Redesigning an antibody Fv against a Rhodobacterales DUF3606 protein

The antibody covered a helical surface on a DUF3606 domain-containing protein from Rhodobacterales. A hydrophobic strip of phenylalanine, leucine, valine and alanine ran along it, flanked by arginines and a cluster of acidic side chains. All structures and effects on binding described here were computed, and none was measured.

Target: MTWDQIARQPDPALPQLRRRFPRIDRDMIVEVGADKEAAIDKIAERHDLTKREADRELDDLLFAMRLRRVAHESRKAMAD

Starting Fv: VH: QVQLVESGPALVKPTQTLTLTCSFSGFSEDPDDPNDSWIRQPPGKALEWLALIFFDDFKFYSSSLKTRLTISKDTSKSQVVLTMTNMDPVDTATYYCARGDEGRLMPGSRFELWGRGTLVTVSS VL: QPVLTQPPSASGTPGQRVTISCSGSSSNKDIDDFSWYQQVPGTAPKLLIYGKDYRASGVPDRFSGSKSATSASLAISGLQSEDEADYYCAAFVLNGKLILVFGGGTKLTVL

A model of the two together, with the target as the first chain:
Amino acid sequence: MTWDQIARQPDPALPQLRRRFPRIDRDMIVEVGADKEAAIDKIAERHDLTKREADRELDDLLFAMRLRRVAHESRKAMAD
Amino acid sequence: QVQLVESGPALVKPTQTLTLTCSFSGFSEDPDDPNDSWIRQPPGKALEWLALIFFDDFKFYSSSLKTRLTISKDTSKSQVVLTMTNMDPVDTATYYCARGDEGRLMPGSRFELWGRGTLVTVSS
Amino acid sequence: QPVLTQPPSASGTPGQRVTISCSGSSSNKDIDDFSWYQQVPGTAPKLLIYGKDYRASGVPDRFSGSKSATSASLAISGLQSEDEADYYCAAFVLNGKLILVFGGGTKLTVL
Repeated sequence: MTWDQIARQPDPALPQLRRRFPRIDRDMIVEVGADKEAAIDKIAERHDLTKREADRELDDLLFAMRLRRVAHESRKAMAD
Repeated sequence: QVQLVESGPALVKPTQTLTLTCSFSGFSEDPDDPNDSWIRQPPGKALEWLALIFFDDFKFYSSSLKTRLTISKDTSKSQVVLTMTNMDPVDTATYYCARGDEGRLMPGSRFELWGRGTLVTVSS
Repeated sequence: QPVLTQPPSASGTPGQRVTISCSGSSSNKDIDDFSWYQQVPGTAPKLLIYGKDYRASGVPDRFSGSKSATSASLAISGLQSEDEADYYCAAFVLNGKLILVFGGGTKLTVL
């Protein structure tokens, strides 16, 4: 999952995003749009993190989402 | 202090099924989003990844070994279990469990925690 | 099966900078999330570097990493005798399936 993909369809990702970053909301995602650097800045500000800490935490979460997406796609292909 | 401990050591015969358990202890609080892997290392050789289980029960297996492997969790016992069928002498190795934590606002890592390893010997 | 290629050995003297390469054979879309592990003989591996270039907890800043789409590099500056170990890169390969792959390892000797 890339940030750009989340920005286009935030609702499916919002629960997992809020588990990691409780102070994110849909309005913030709409405001920053596909601008990942702006998203990192907002996350850092709202969670009292440095930019590097927020970058790391978002990178880890996006990676975990990419892994799960591969698993879902693999399961769907087997069902067809 | 956090510890991961593999069961064993084990001596198995060819064709038998290996079951390994990784036990977790010493956590001051439960990790939110743990992921756990099994990795093996034949004597004098490279690390080889076997399987991964995510906190939400997604499972991934080495493509060459997937028909022989099952990974699962037993959360009531704080354990992760690997089963490997049809063991062969080439499967003799040290087997490690390892854990990452992807759910926290803190310095994190892919596989920051490793067990000591357990020797599995397969001989006829 | 995807392969991560490392030099089998590397060496340096105390105080020097050494680099260890890790090269993948897959397309840019297939390789994701390089990481580096140190293994002192007789011990379990220890995570050094993960993600973009992040150091694991307790890892000195003389260890650093860099990566491109298909390769990664571990750099050790100010080389010390305790750095003598085996070093492994790892990466995920996301090609319709998920596979974690380790490189063949590099034996670092401190002269």

Numbering runs sequentially along each chain. Antibody residues are labelled heavy or light, and residues without a chain label belong to the target. Each candidate was made from, and compared with, the best design so far, called the incumbent.

1. Heavy Phe58Trp with light Tyr50Arg, Gly51Lys and Asp53Glu gave a large predicted loss. Heavy Phe58 had rested against Ala71 and Arg75, light Tyr50 against Arg56, and light Asp53 had paired with Arg52. The candidate could not be placed reliably. Added positive charge near the target's arginines may have hurt, but no replacement could be singled out.

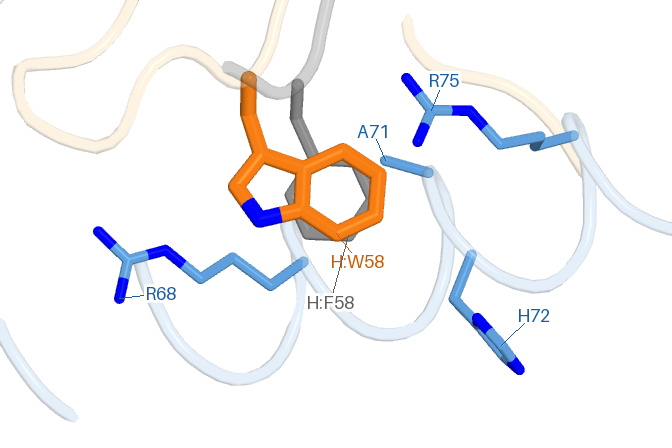
Heavy Phe58Trp near Arg68, Ala71, His72 and Arg75, with the old side chain gray, the new one orange and target residues blue, as in all close-ups. Throughout, dashed lines are the polar contacts of just the one model drawn; a bond that most other predictions lack is treated as absent in the text.

2. Heavy Phe58Asp, in CDR-H2, left predicted binding about the same. The aspartate still touched Ala71 and formed a salt bridge with Arg75, while heavy Phe60 picked up Ser74. Charge pairing apparently compensated for the missing ring, but the starting design remained the incumbent.

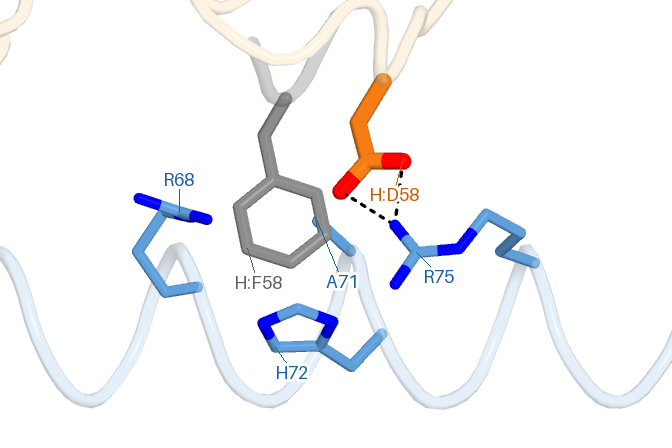
Heavy Phe58Asp with Arg68, Ala71, His72 and Arg75.

3. Light Asp53Arg was predicted to weaken binding greatly. This CDR-L2 aspartate had formed a salt bridge with Arg52, and no dependable binding geometry emerged for the candidate. Reversing the charge probably turned an attraction into a repulsion.

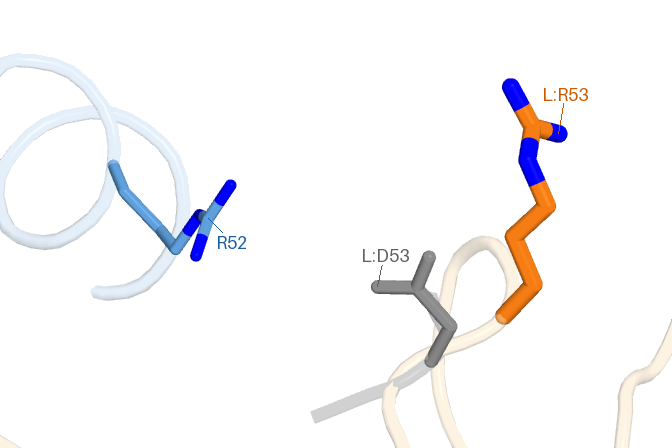
Light Asp53Arg beside Arg52.

4. Heavy Asp56Tyr with light Asp32Tyr, Gly51Asn and Tyr54Gln made the Fv far less likely to bind, by the model. The two aspartates had paired with Arg68 and Arg66, respectively, and light Tyr54 had lain against Arg52 and Arg56 while hydrogen bonding to Asp55. Disturbing these together may explain why the complex could no longer be modelled with confidence.

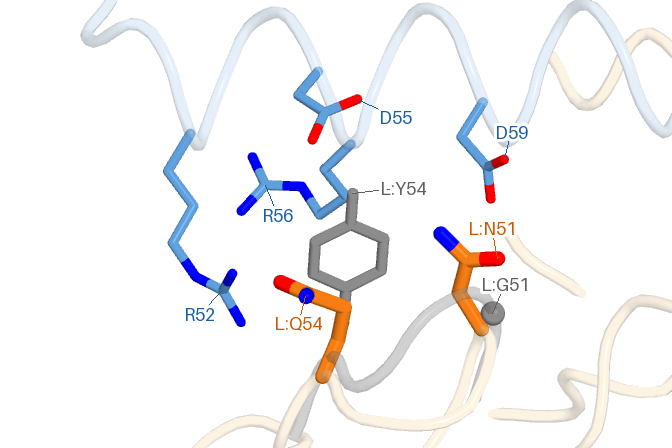
Light Tyr54Gln and Gly51Asn, laid onto the incumbent's pose, with Arg52, Asp55, Arg56 and Asp59.

5. Light Leu98Val, in CDR-L3, was predicted to strengthen binding. The leucine had touched Leu67, and the valine reached both Leu67 and Val70, suggesting that a compact branched side chain fitted the hydrophobic strip better. An unfavorable approach of light Asp33 to Asp59 also disappeared. This candidate became the incumbent.

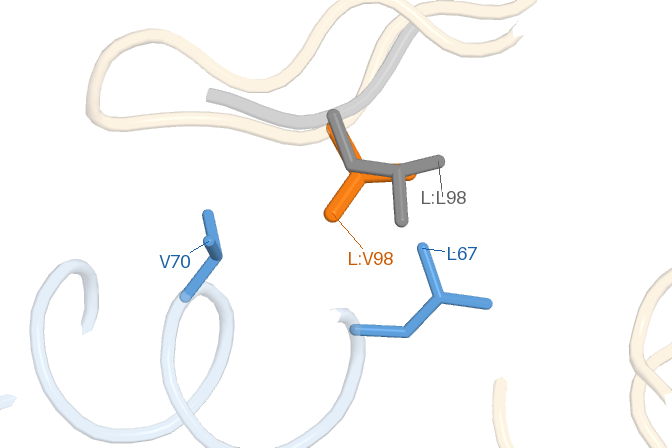
Light Leu98Val with Leu67 and Val70.

6. Heavy Phe55Trp, Asp56Tyr and Met106Thr with light Asp33Arg produced no clear predicted change. Light Arg33 paired with Asp59 and Asp60, heavy Thr106 reached Ala64, and heavy Trp55 stayed against Arg68. However, heavy Tyr56 gave up the salt bridge to Arg68, and heavy Asp33 lost its bridge to Arg19. The changes seemed to cancel, and none was kept.

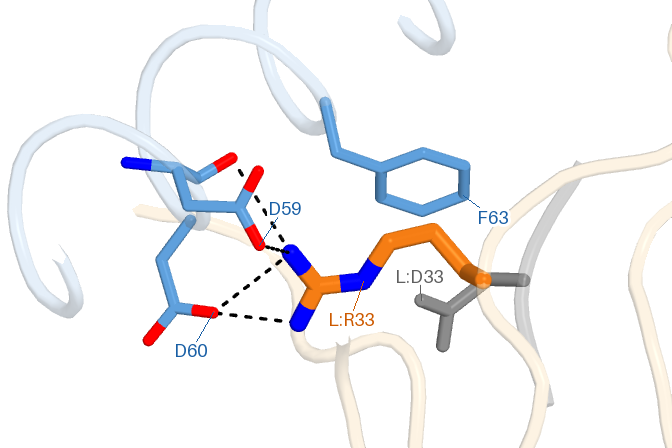
Light Asp33Arg with Asp59, Asp60 and Phe63.

7. Heavy Phe58Leu with light Phe92Ile brought a predicted loss. Heavy Leu58 retained Ala71 and Arg75 but no longer reached His72, and light Ile92 retained Phe63 but let go of Leu67. Light Val98 also lost Val70. Thinner coverage of the hydrophobic strip was a plausible cause, though neither replacement was tested alone.

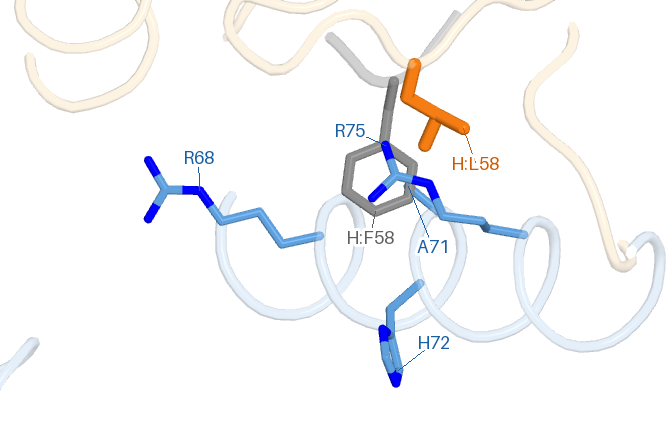
Heavy Phe58Leu with Arg68, Ala71, His72 and Arg75.

8. Heavy Asp57Asn, Phe58Tyr and Ser109Gly with light Tyr50Val were predicted to weaken binding. Heavy Tyr58 added Arg68 to its neighbors, but heavy Gly109 lost the serine's contact with Phe63, and heavy Asn57 lost a marginal one with Arg75. The framework residue light Val50 only grazed Arg56, where the tyrosine had lain against it. The shortened side chains may have cost more than the new tyrosine supplied.

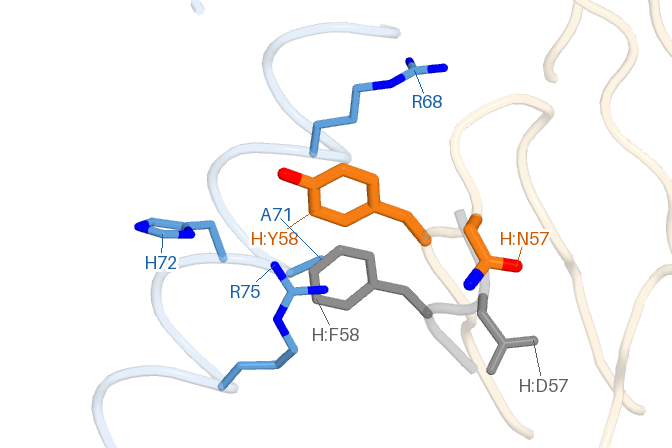
Heavy Phe58Tyr and Asp57Asn with Arg68, Ala71, His72 and Arg75.

9. With light Val98Trp, the Fv was less likely to bind, by the model. The valine had met Leu67 and Val70, whereas the tryptophan made no lasting contact with the target. Light Asp32 and Leu94 also lost packing against Arg66. The indole was probably too bulky for a site where valine had outperformed leucine.

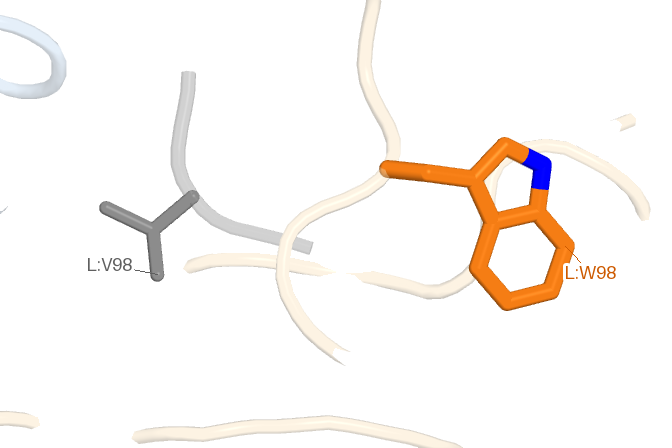
Light Val98Trp, with the old binder laid onto the new pose and no target residue close enough to draw.

10. Heavy Phe54Leu, Gly103Ser, Leu105Asp and Met106Arg gave a predicted gain, which the contacts did little to explain. Heavy Leu54 only brushed Leu67, against which the ring had packed, and heavy Ser103, like the glycine, stayed clear of the target. Heavy Asp105 traded contact with Arg20 for an unfavorable position near Glu57. Heavy Arg106 just reached Arg56 and Asp60, and light Asp33 again approached Asp59. All four replacements entered the new incumbent.

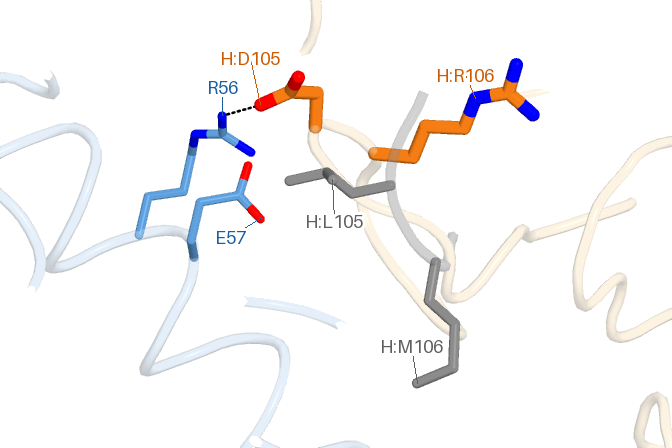
Heavy Met106Arg and Leu105Asp near Arg56 and Glu57, with the old binder laid onto the new pose.

11. Heavy Arg110Tyr with light Asp33Ser, Phe92Ile and Gly96Val resulted in a predicted loss. Heavy Arg110, in CDR-H3, had bridged to Asp59 and Asp60 and touched Phe63, whereas the tyrosine merely skimmed Asp60. Light Ile92 again lost Leu67, and light Val96, like the glycine, hardly met Val70 and Ser74. Light Ser33 removed a like-charge contact with Asp59, but any benefit was apparently outweighed.

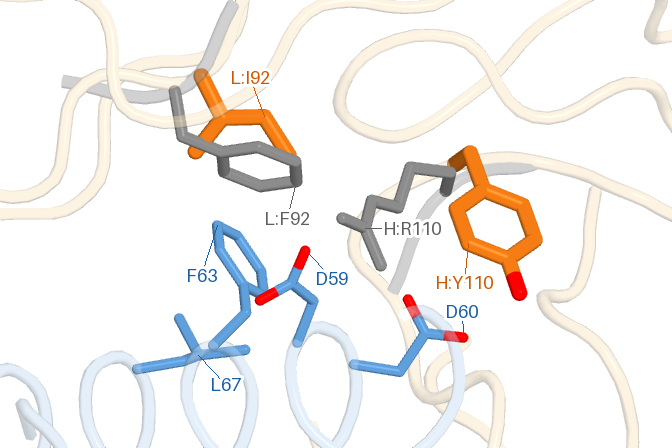
Heavy Arg110Tyr and light Phe92Ile with Asp59, Asp60, Phe63 and Leu67.

12. Heavy Asp56Glu with light Asp33Ser made the Fv more likely to bind, by the model. The longer glutamate kept the salt bridge to Arg68 and added a hydrogen bond to His72 and a backbone hydrogen bond with Arg75. Light Ser33, in CDR-L1, stayed against Phe63 without placing an acid beside Asp59. Heavy Arg106 now paired with Glu57 and touched Ala64, although light Phe92 lost Leu67 and light Val98 lost Val70. Either replacement could have helped, and both were carried into the new incumbent.

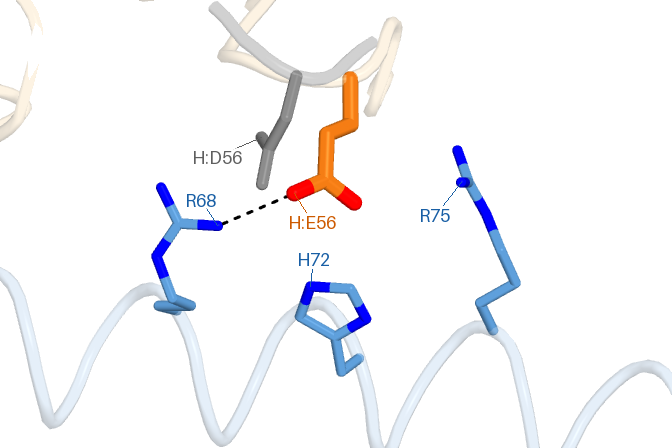
Heavy Asp56Glu with Arg68, His72 and Arg75.

13. Heavy Phe55Tyr and Arg106Gln left predicted binding essentially unchanged. Heavy Tyr55 lay against Arg68 as the phenylalanine had. Heavy Gln106 gave up Glu57 and Ala64, but exchanged a like-charge contact with Arg20 for a hydrogen bond. The trade seemed even, and the incumbent stood.

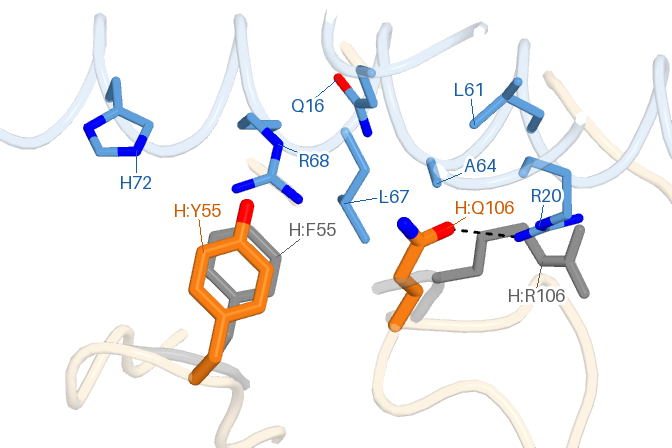
Heavy Arg106Gln and Phe55Tyr with surrounding target residues, including Arg20, Ala64, Leu67 and Arg68.

14. Heavy Phe55Tyr with light Ser33Asn was predicted to weaken binding. The new side chains kept their respective partners, Arg68 and Phe63, while heavy Pro107 lost Leu67. Because heavy Tyr55 had been tolerated in the previous candidate, suspicion fell on the asparagine, but the contacts offered no clear mechanism.

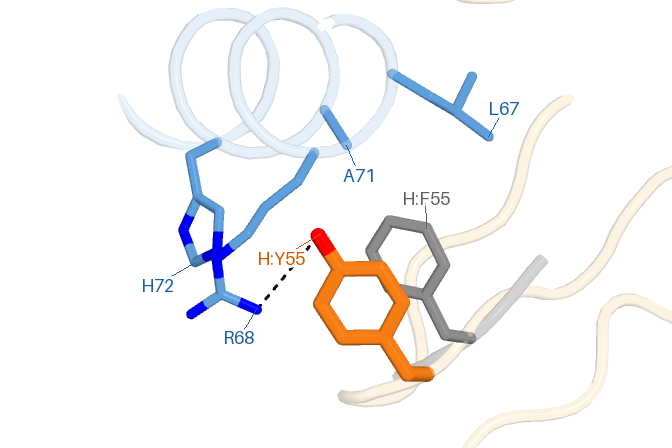
Heavy Phe55Tyr with Leu67, Arg68, Ala71 and His72.

15. Light Lys52Asn caused a large predicted loss. The lysine, in CDR-L2, had formed a salt bridge with Asp55, which a short neutral amide could not reproduce. The candidate had no reliable modelled position on the target, so it was unclear whether the missing bridge or some effect of asparagine on the loop was responsible.

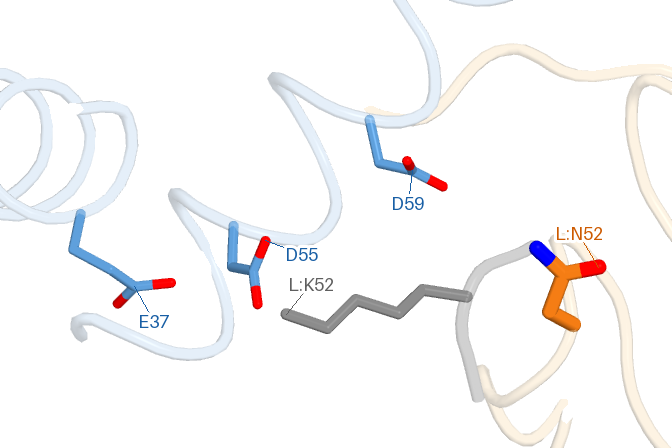
Light Lys52Asn, laid onto the incumbent's pose, with Glu37, Asp55 and Asp59.

16. Heavy Arg110Ile with light Lys52Glu made the Fv about as likely to bind as the incumbent, by the model. Neither new side chain held a contact, so the bridges to Asp60 and Asp55 were gone. Instead, light Asp53 paired with Arg56 and light Tyr54 hydrogen bonded to Glu57. This rearrangement may have compensated, suggesting that the lysine's bridge was dispensable in some settings. The incumbent was retained.

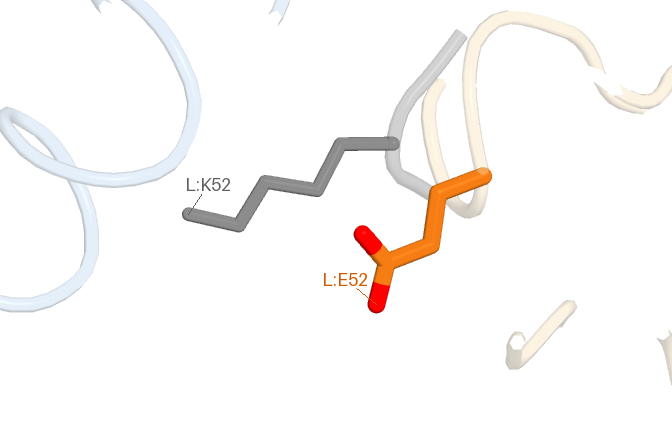
Light Lys52Glu, with the old binder laid onto the new pose and no target residue close enough to draw.

Candidate 12 was the best overall, with a confidently modelled interface and a large predicted gain over the start. It carried heavy Phe54Leu, Asp56Glu, Gly103Ser, Leu105Asp and Met106Arg, and light Asp33Ser and Leu98Val.

Final Fv: VH: QVQLVESGPALVKPTQTLTLTCSFSGFSEDPDDPNDSWIRQPPGKALEWLALILFEDFKFYSSSLKTRLTISKDTSKSQVVLTMTNMDPVDTATYYCARGDESRDRPGSRFELWGRGTLVTVSS VL: QPVLTQPPSASGTPGQRVTISCSGSSSNKDIDSFSWYQQVPGTAPKLLIYGKDYRASGVPDRFSGSKSATSASLAISGLQSEDEADYYCAAFVLNGKVILVFGGGTKLTVL

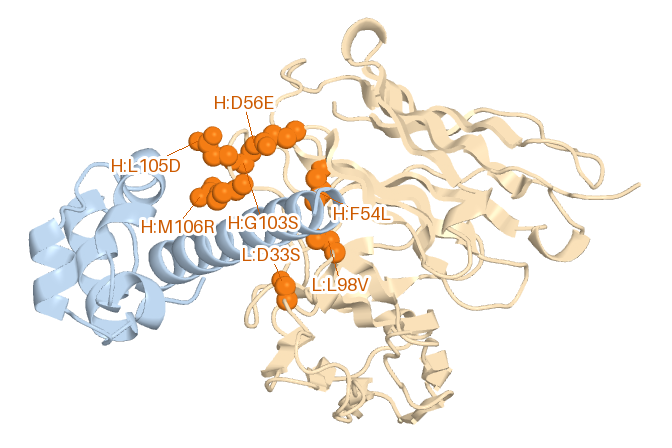
The final complex, with the target pale blue, the binder pale orange and side chains that differ from the start as orange spheres.

The predictions favored close, mostly nonpolar coverage of the target's hydrophobic strip. Light Phe92 and heavy Ser109 met Phe63, heavy Pro107 and light Val98 met Leu67, light Leu94 met Val70, and heavy Phe58 and Phe60 covered Ala71. Light position 98 did best with compact valine, while heavy position 58 accepted aspartate as well as phenylalanine.

Around the strip, the predictions favored acids facing the target's arginines: light Asp53 at Arg52, light Asp32 at Arg66 and heavy Glu56 at Arg68. Light Tyr54 supplied a ring and hydrogen bonds around Asp55 and Arg56, and a small neutral serine appeared to suit light position 33, beside Asp59. Light Lys52 and heavy Arg106 and Arg110 paired with the target's acids, although each was replaced in some combination without predicted loss.

The clearest things to avoid, by the model, were arginine at light position 53, asparagine at light 52 and tryptophan at light 98. Isoleucine at light 92 and asparagine at light 33 were also suspect, but were tested only alongside other replacements.